Designing a minibinder for a fungal DUF952 domain protein

The target is a DUF952 domain protein from Agaricomycetes: MTDSNIPIPRFVYKIVPSQPPSPLPYSLPLSALDAQDGFIHLSDASQVAKTADLFFADCEKVWLLQLDTEVVKIEGGYFVWAENLPGCVHLYGKEKDTWDGARLGEATIRDIKECTRRLGTENWVDNMRKQAEQGWLVDQCRSKASASVSRQ

The starting design is a 71-residue minibinder: GLTLPEAAPARAELAALKGSADRHFARLQAEIDRIESEDERREASEELEELKRFVNQWAGIREFRIEQALQ

All structures and binding outcomes here are computed, not measured.

The binder lays two helices against the target. Between them they cover a hydrophobic patch formed by target Leu33, Leu54, Phe55 and Leu85. Around it lie polar groups, including the target's Ser31, Gln36, Asp37 and Asp58 and stretches of exposed backbone. Each variant is compared with the reference, the best design so far, beginning with the starting design. All mutations are in the binder.

1. Does changing glutamate 13 to leucine and phenylalanine 25 to tryptophan weaken binding? Result: yes, the prediction is far worse. In the reference, Glu13 in the first helix hydrogen-bonds to target Ser31 and the backbone of Ala32 and Leu33, while Phe25 rests on target Leu54. Leucine cannot make those bonds and tryptophan needs more room, but the variant has no reliable modelled position on the target, so the cause stays open.

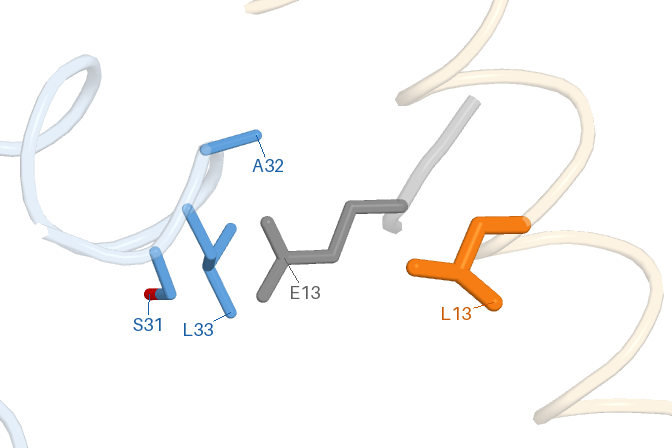
Glutamate 13 to leucine near target Ser31, Ala32 and Leu33, with the old side chain gray, the new one orange and target residues blue. Here and below, any dashes link polar atoms that lie close in one sampled model; a bond that most other predictions lack is treated as absent in the text.

2. What is the expected effect of serine 20 to glycine with isoleucine 66 to leucine? Result: binding is expected to diminish greatly. Ser20 hydrogen-bonds to the target backbone from Leu54 through Ala57, whereas glycine only grazes Leu54. Leu66 keeps isoleucine's contact with target Gln36, so the likelier cause is the lost hydroxyl, perhaps compounded by glycine loosening the first helix.

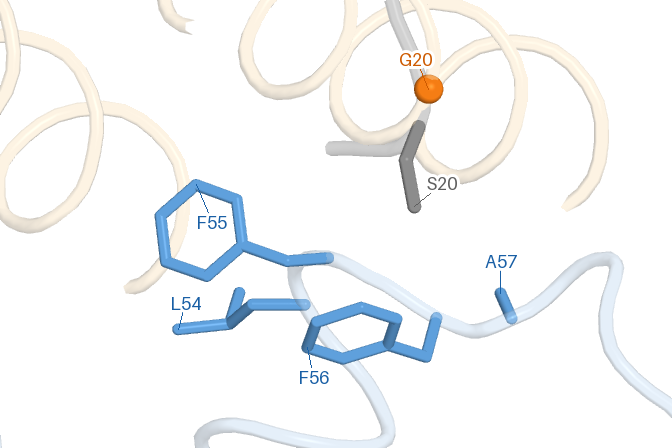
Serine 20 to glycine beside target Leu54, Phe55, Phe56 and Ala57.

3. Is histidine 24 to lysine with isoleucine 66 to valine an upgrade or a downgrade? Result: neither; it is a predicted sideways move. Lys24 gives up histidine's packing on target Asp53 and Leu54, and the shorter Val66 no longer holds target Gln36. Those contacts may be dispensable, or offset by binder Gln57 settling against target Asn84 and Leu85.

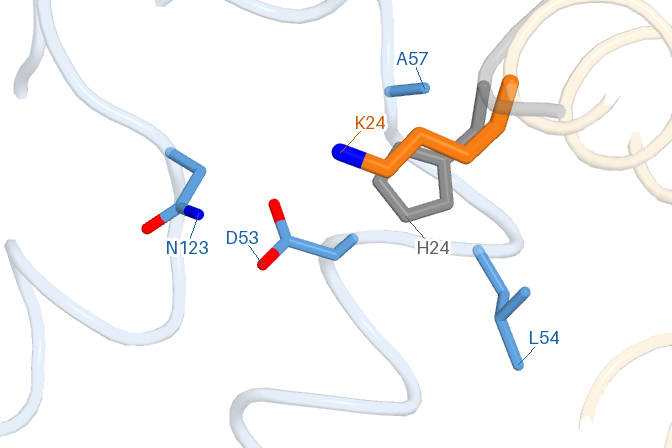
Histidine 24 to lysine with target Asp53, Leu54, Ala57 and Asn123.

4. Is the variant with leucine 51 to lysine and glutamine 57 to threonine the better binder? Result: yes, it is predicted to be better. Both sit in the second helix. Gln57 only skims target Asn84 and Leu85, but Thr57 packs on Leu85, plausibly because its methyl group suits leucine. Lys51 gives up a contact with target Leu54, while binder Phe54 gains one with target Pro86. The credit cannot be divided, and both mutations enter the reference.

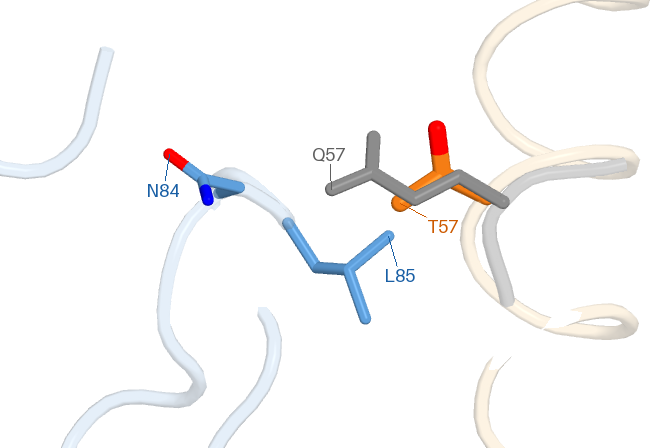
Glutamine 57 to threonine beside target Asn84 and Leu85.

5. Is binding impaired by serine 37 to aspartate and arginine 65 to glutamine? Result: yes, it is predicted to be impaired. Binder position 37 lies in a loop and makes no lasting contact in either form. Arg65 hydrogen-bonds to the backbone of target Asp37, which the shorter glutamine merely brushes. Losing that bond, and a positive charge near an acidic residue, is the more evident explanation.

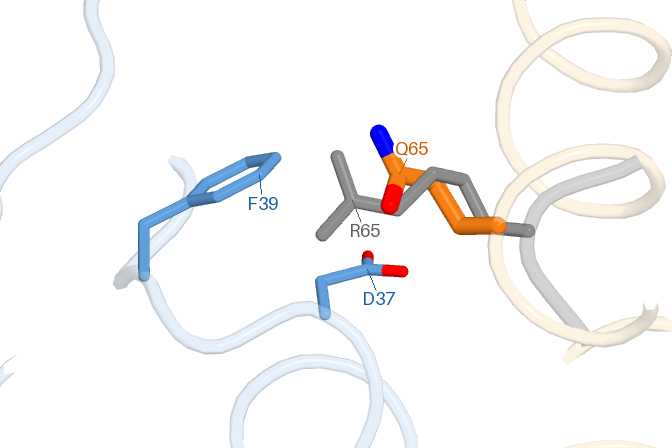
Arginine 65 to glutamine near target Asp37 and Phe39.

6. Does proline 5 to alanine with isoleucine 61 to glutamine improve or worsen binding? Result: it improves predicted binding. Ile61, in the second helix, hardly reaches target Leu85. Gln61 packs against it and hydrogen-bonds to the backbone of target Glu83, so a long side chain with a polar tip seems to suit this loop. Position 5 stays clear of the target, though alanine could steady the first helix. Both mutations join Lys51 and Thr57 in the reference.

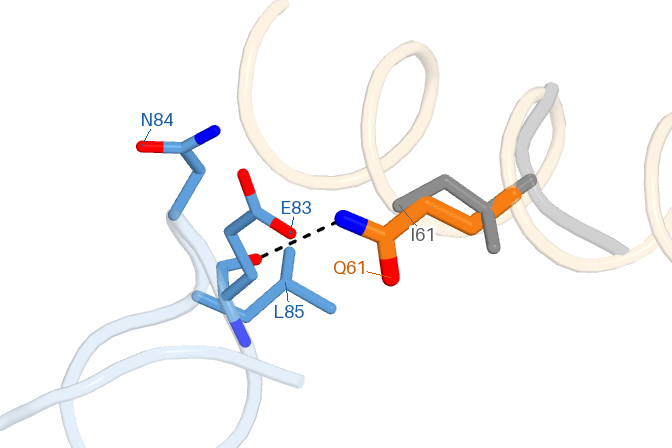
Isoleucine 61 to glutamine with target Glu83, Asn84 and Leu85.

7. Do leucine 17 to isoleucine and phenylalanine 54 to asparagine weaken binding? Result: yes, the model has them weakening it sharply. Ile17 still meets target Phe55, as leucine does. Binder Phe54, however, nestles among target Gln47, Leu54, Leu85, Pro86 and Cys88, and the small, polar asparagine holds none of them. Vacating this largely hydrophobic spot probably drives the loss.

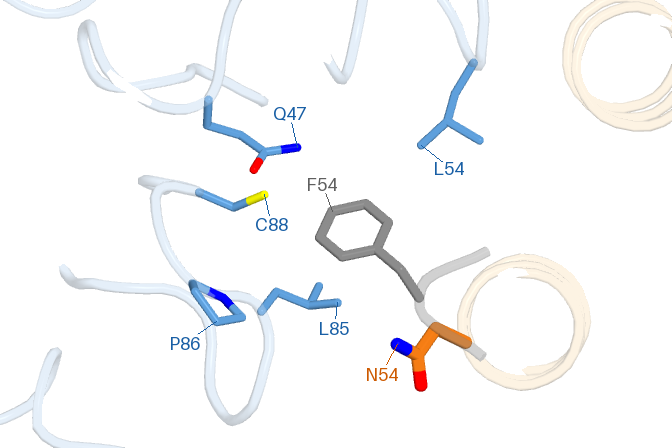
Phenylalanine 54 to asparagine among target Gln47, Leu54, Leu85, Pro86 and Cys88.

8. What should we expect from alanine 21 to lysine with arginine 27 to tryptophan? Result: much weaker predicted binding. Lys21 keeps the backbone hydrogen bond to target Leu54 but loses alanine's packing on target Phe55. Trp27 loses arginine's salt bridge to target Asp58 and its bond to the backbone of Ala57. A long, charged residue may fit poorly at the close approach of position 21, though the pair does not isolate that effect.

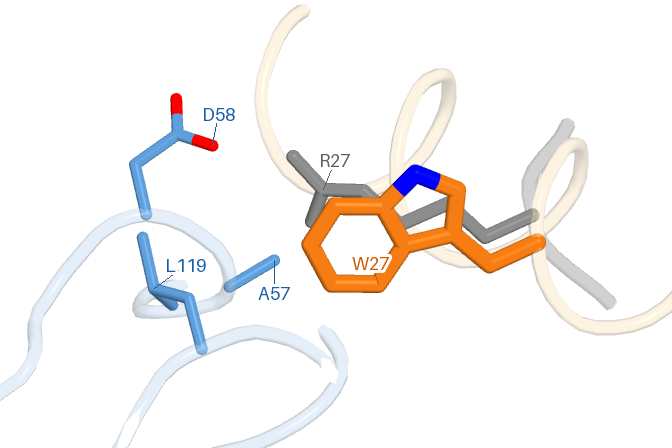
Arginine 27 to tryptophan with target Ala57, Asp58 and Leu119.

9. Is leucine 17 to tyrosine with alanine 21 to leucine an upgrade or a downgrade? Result: a predicted downgrade. Both larger residues keep target Phe55, with Tyr17 adding target Leu33 and Leu21 packing on target Leu54. Yet the backbone bond from position 21 disappears, Ser20 loses part of its hydrogen bonding, and Glu13 lets go of target Ser31. The bulk appears to push the first helix off its polar anchors.

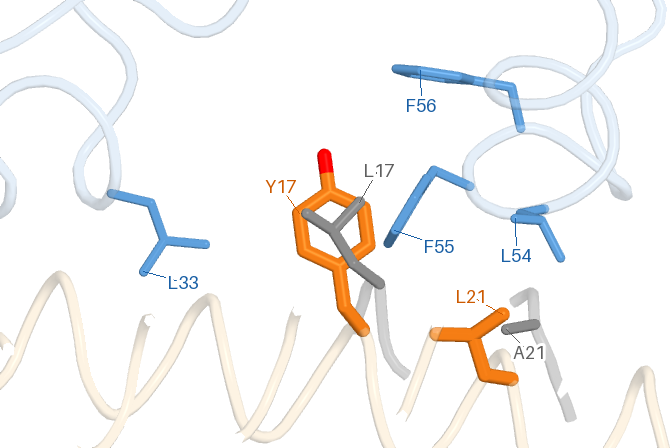
Leucine 17 to tyrosine and alanine 21 to leucine with target Leu33, Leu54, Phe55 and Phe56.

10. Do arginine 27 to asparagine and leucine 28 to histidine make a better binder? Result: no, it is predicted to be comparable. Asn27 drops the bonds to target Ala57 and Asp58, and position 28 stays off the target. Binder His24 gains a bond to the backbone of target Asp53, which may compensate. The Arg27 salt bridge looks optional, making its loss an unlikely sole explanation for variant 8.

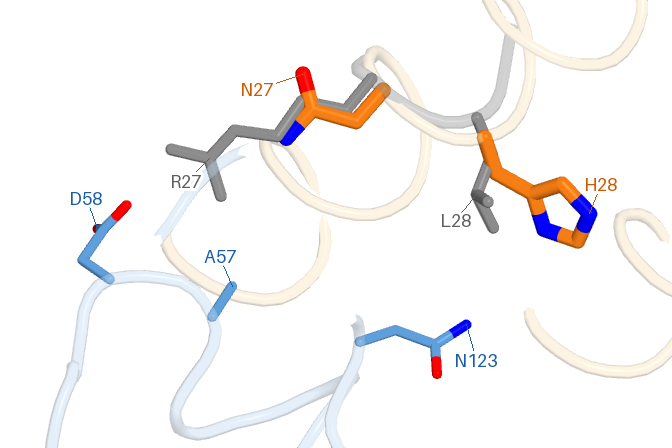
Arginine 27 to asparagine and leucine 28 to histidine near target Ala57, Asp58 and Asn123.

11. Is binding impaired by glutamate 13 to valine and arginine 65 to tyrosine? Result: yes, severely, according to the prediction. Val13 still touches target Leu33 but cannot hydrogen-bond to Ser31 or the neighboring backbone. Tyr65 lies against target Asp37 and Phe39 without arginine's backbone bond. At both sites, packing seems a poor substitute for polar interactions.

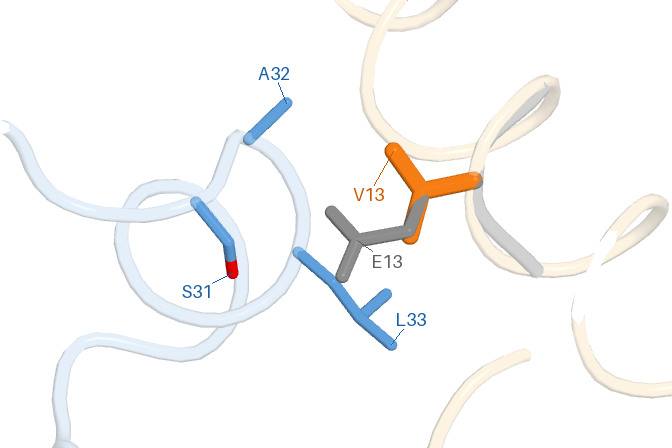
Glutamate 13 to valine beside target Ser31, Ala32 and Leu33.

12. Does glutamine 61 to histidine with arginine 65 to tyrosine improve or worsen binding? Result: it worsens computed binding. His61 stays on target Leu85 but misses the Glu83 backbone, and Tyr65 again trades its hydrogen bond for contact with target Phe39. The drop is smaller than in variant 11, which shares Tyr65, suggesting that replacing Glu13 costs more than this change at position 61.

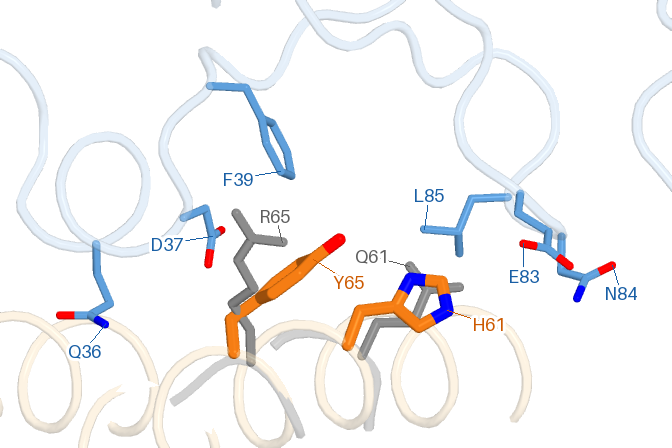
Arginine 65 to tyrosine and glutamine 61 to histidine with target Gln36, Asp37, Phe39, Glu83, Asn84 and Leu85.

13. Do glutamine 61 to leucine and arginine 62 to tyrosine weaken binding? Result: yes, they are predicted to. Leu61 loses both the Glu83 bond and the Leu85 packing on the target. Tyr62 forms hydrogen bonds to target His41 and His90 but gives up arginine's salt bridge with target Asp37 and its contact with Leu33. The new bonds apparently cannot cover the combined losses.

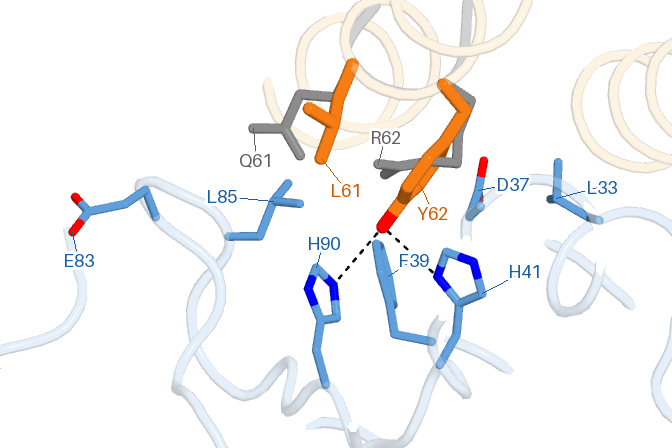
Arginine 62 to tyrosine and glutamine 61 to leucine with target Leu33, Asp37, Phe39, His41, Glu83, Leu85 and His90.

14. What is the expected effect of leucine 14 to isoleucine with isoleucine 66 to leucine? Result: essentially no effect is expected. Ile14 sits more firmly on target Leu33, although binder Trp58 loses that contact, and Leu66 still meets target Gln36. These conservative swaps seem tolerated, which supports Ser20 as the main loss in variant 2.

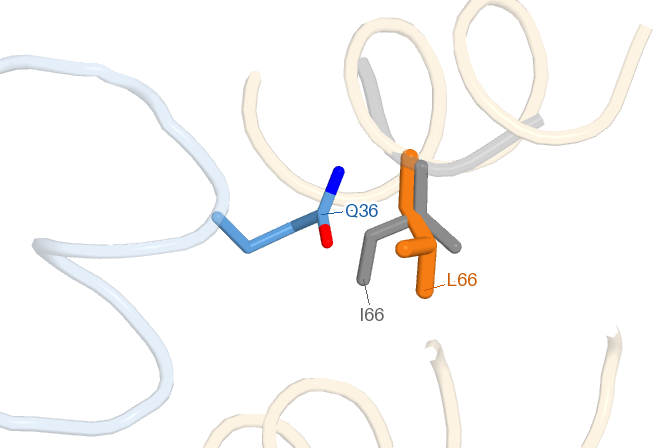
Isoleucine 66 to leucine beside target Gln36.

15. Is alanine 21 to glycine with arginine 27 to glutamate an upgrade or a downgrade? Result: a downgrade in the model. Gly21 retains the backbone bond to target Leu54 but has no methyl group for target Phe55, and neighboring Ser20 loses much of its hydrogen bonding. Glu27 makes no lasting contact and may be repelled by target Asp58. Either mutation could contribute.

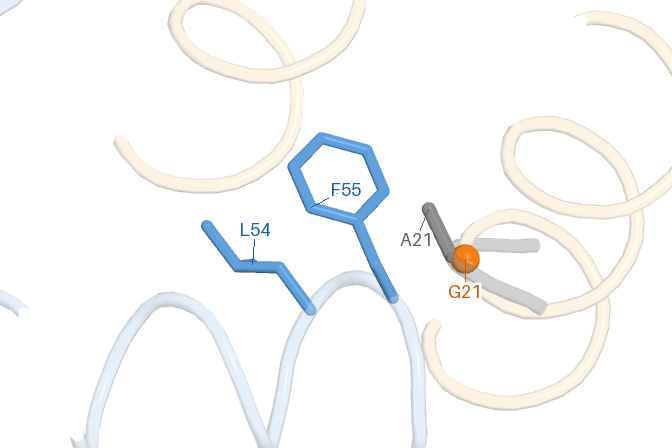
Alanine 21 to glycine beside target Leu54 and Phe55.

16. Do alanine 21 to serine and phenylalanine 54 to glutamine give the better binder? Result: no, it is predicted to be worse. Ser21 preserves alanine's contacts, but Gln54 only grazes target Asn84, Leu85 and Pro86. Binder Thr57 also slips off target Leu85, and Gln61 loses its bond to target Glu83. The aromatic ring may help seat this whole stretch of the second helix.

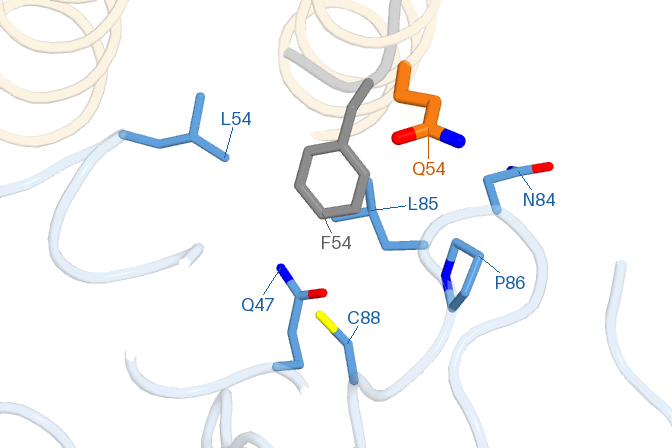
Phenylalanine 54 to glutamine among target Gln47, Leu54, Asn84, Leu85, Pro86 and Cys88.

17. Is binding impaired by alanine 21 to leucine and histidine 24 to tyrosine? Result: yes, predicted binding suffers. Tyr24 keeps histidine's packing and adds target Ala57. Leu21 again packs on target Leu54 and Phe55 but loses its backbone bond, while Ser20 parts from target Leu54 and Glu13 from target Ser31. This echo of variant 9 suggests that leucine is too large here.

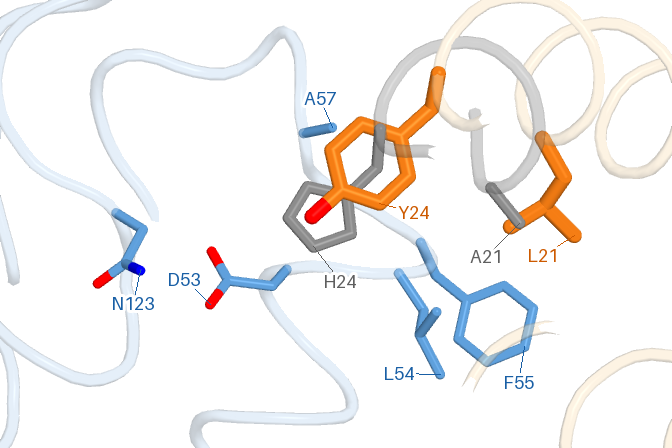
Histidine 24 to tyrosine and alanine 21 to leucine with target Asp53, Leu54, Phe55, Ala57 and Asn123.

18. Does leucine 14 to methionine with leucine 17 to asparagine improve or worsen binding? Result: neither; the prediction looks neutral. Met14 packs on target Leu33, which leucine only brushes, and Asn17 maintains the contact with target Phe55 despite being polar. Position 17 seems not to require a hydrophobic side chain, at least alongside Met14.

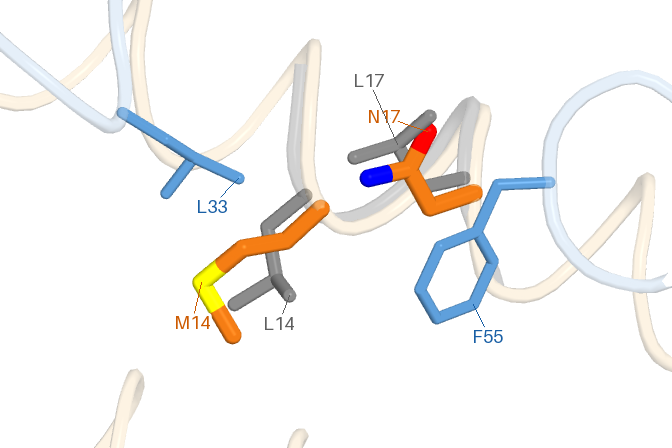
Leucine 17 to asparagine and leucine 14 to methionine with target Leu33 and Phe55.

The best design overall is variant 6, carrying proline 5 to alanine, leucine 51 to lysine, glutamine 57 to threonine and isoleucine 61 to glutamine. It is predicted to bind better than the starting design, with a confidently modelled interface.

Its sequence is: GLTLAEAAPARAELAALKGSADRHFARLQAEIDRIESEDERREASEELEEKKRFVNTWAGQREFRIEQALQ

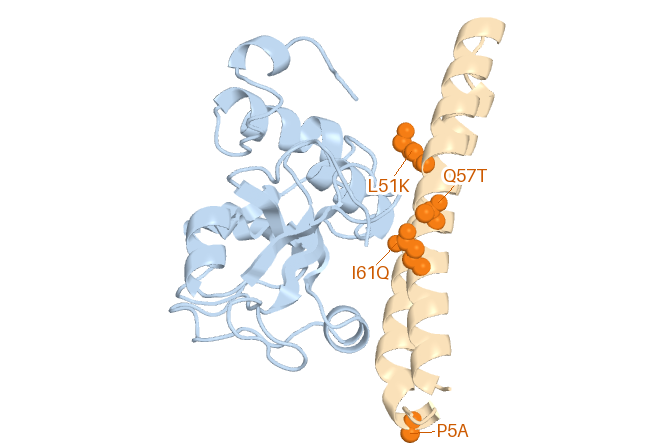
The final complex, with the target pale blue, the binder pale orange and side chains that differ from the start shown as orange spheres.

What does this target want from a binder? Since the mutations come in pairs, preferences at single positions are inferences. On the first helix, the predictions favor Glu13 bonding around target Ser31, the Ser20 hydroxyl against the target backbone from Leu54 to Ala57, and a small alanine at 21 that permits close backbone contact.

On the second helix, they favor an aromatic Phe54 in the hydrophobic spot, Thr57 on target Leu85, Gln61 reaching the target's Glu83 backbone, and arginines at 62 and 65 beside target Asp37. Binder Val55 and Trp58 also cover the hydrophobic patch, but their importance is untested. Binder positions 14, 17, 24, 27, 28 and 66 each tolerate some change.

The predictions argue against bulk at position 21, glycine at 20 or 21, a polar amide at 54, and trading the anchoring hydrogen bonds for extra packing.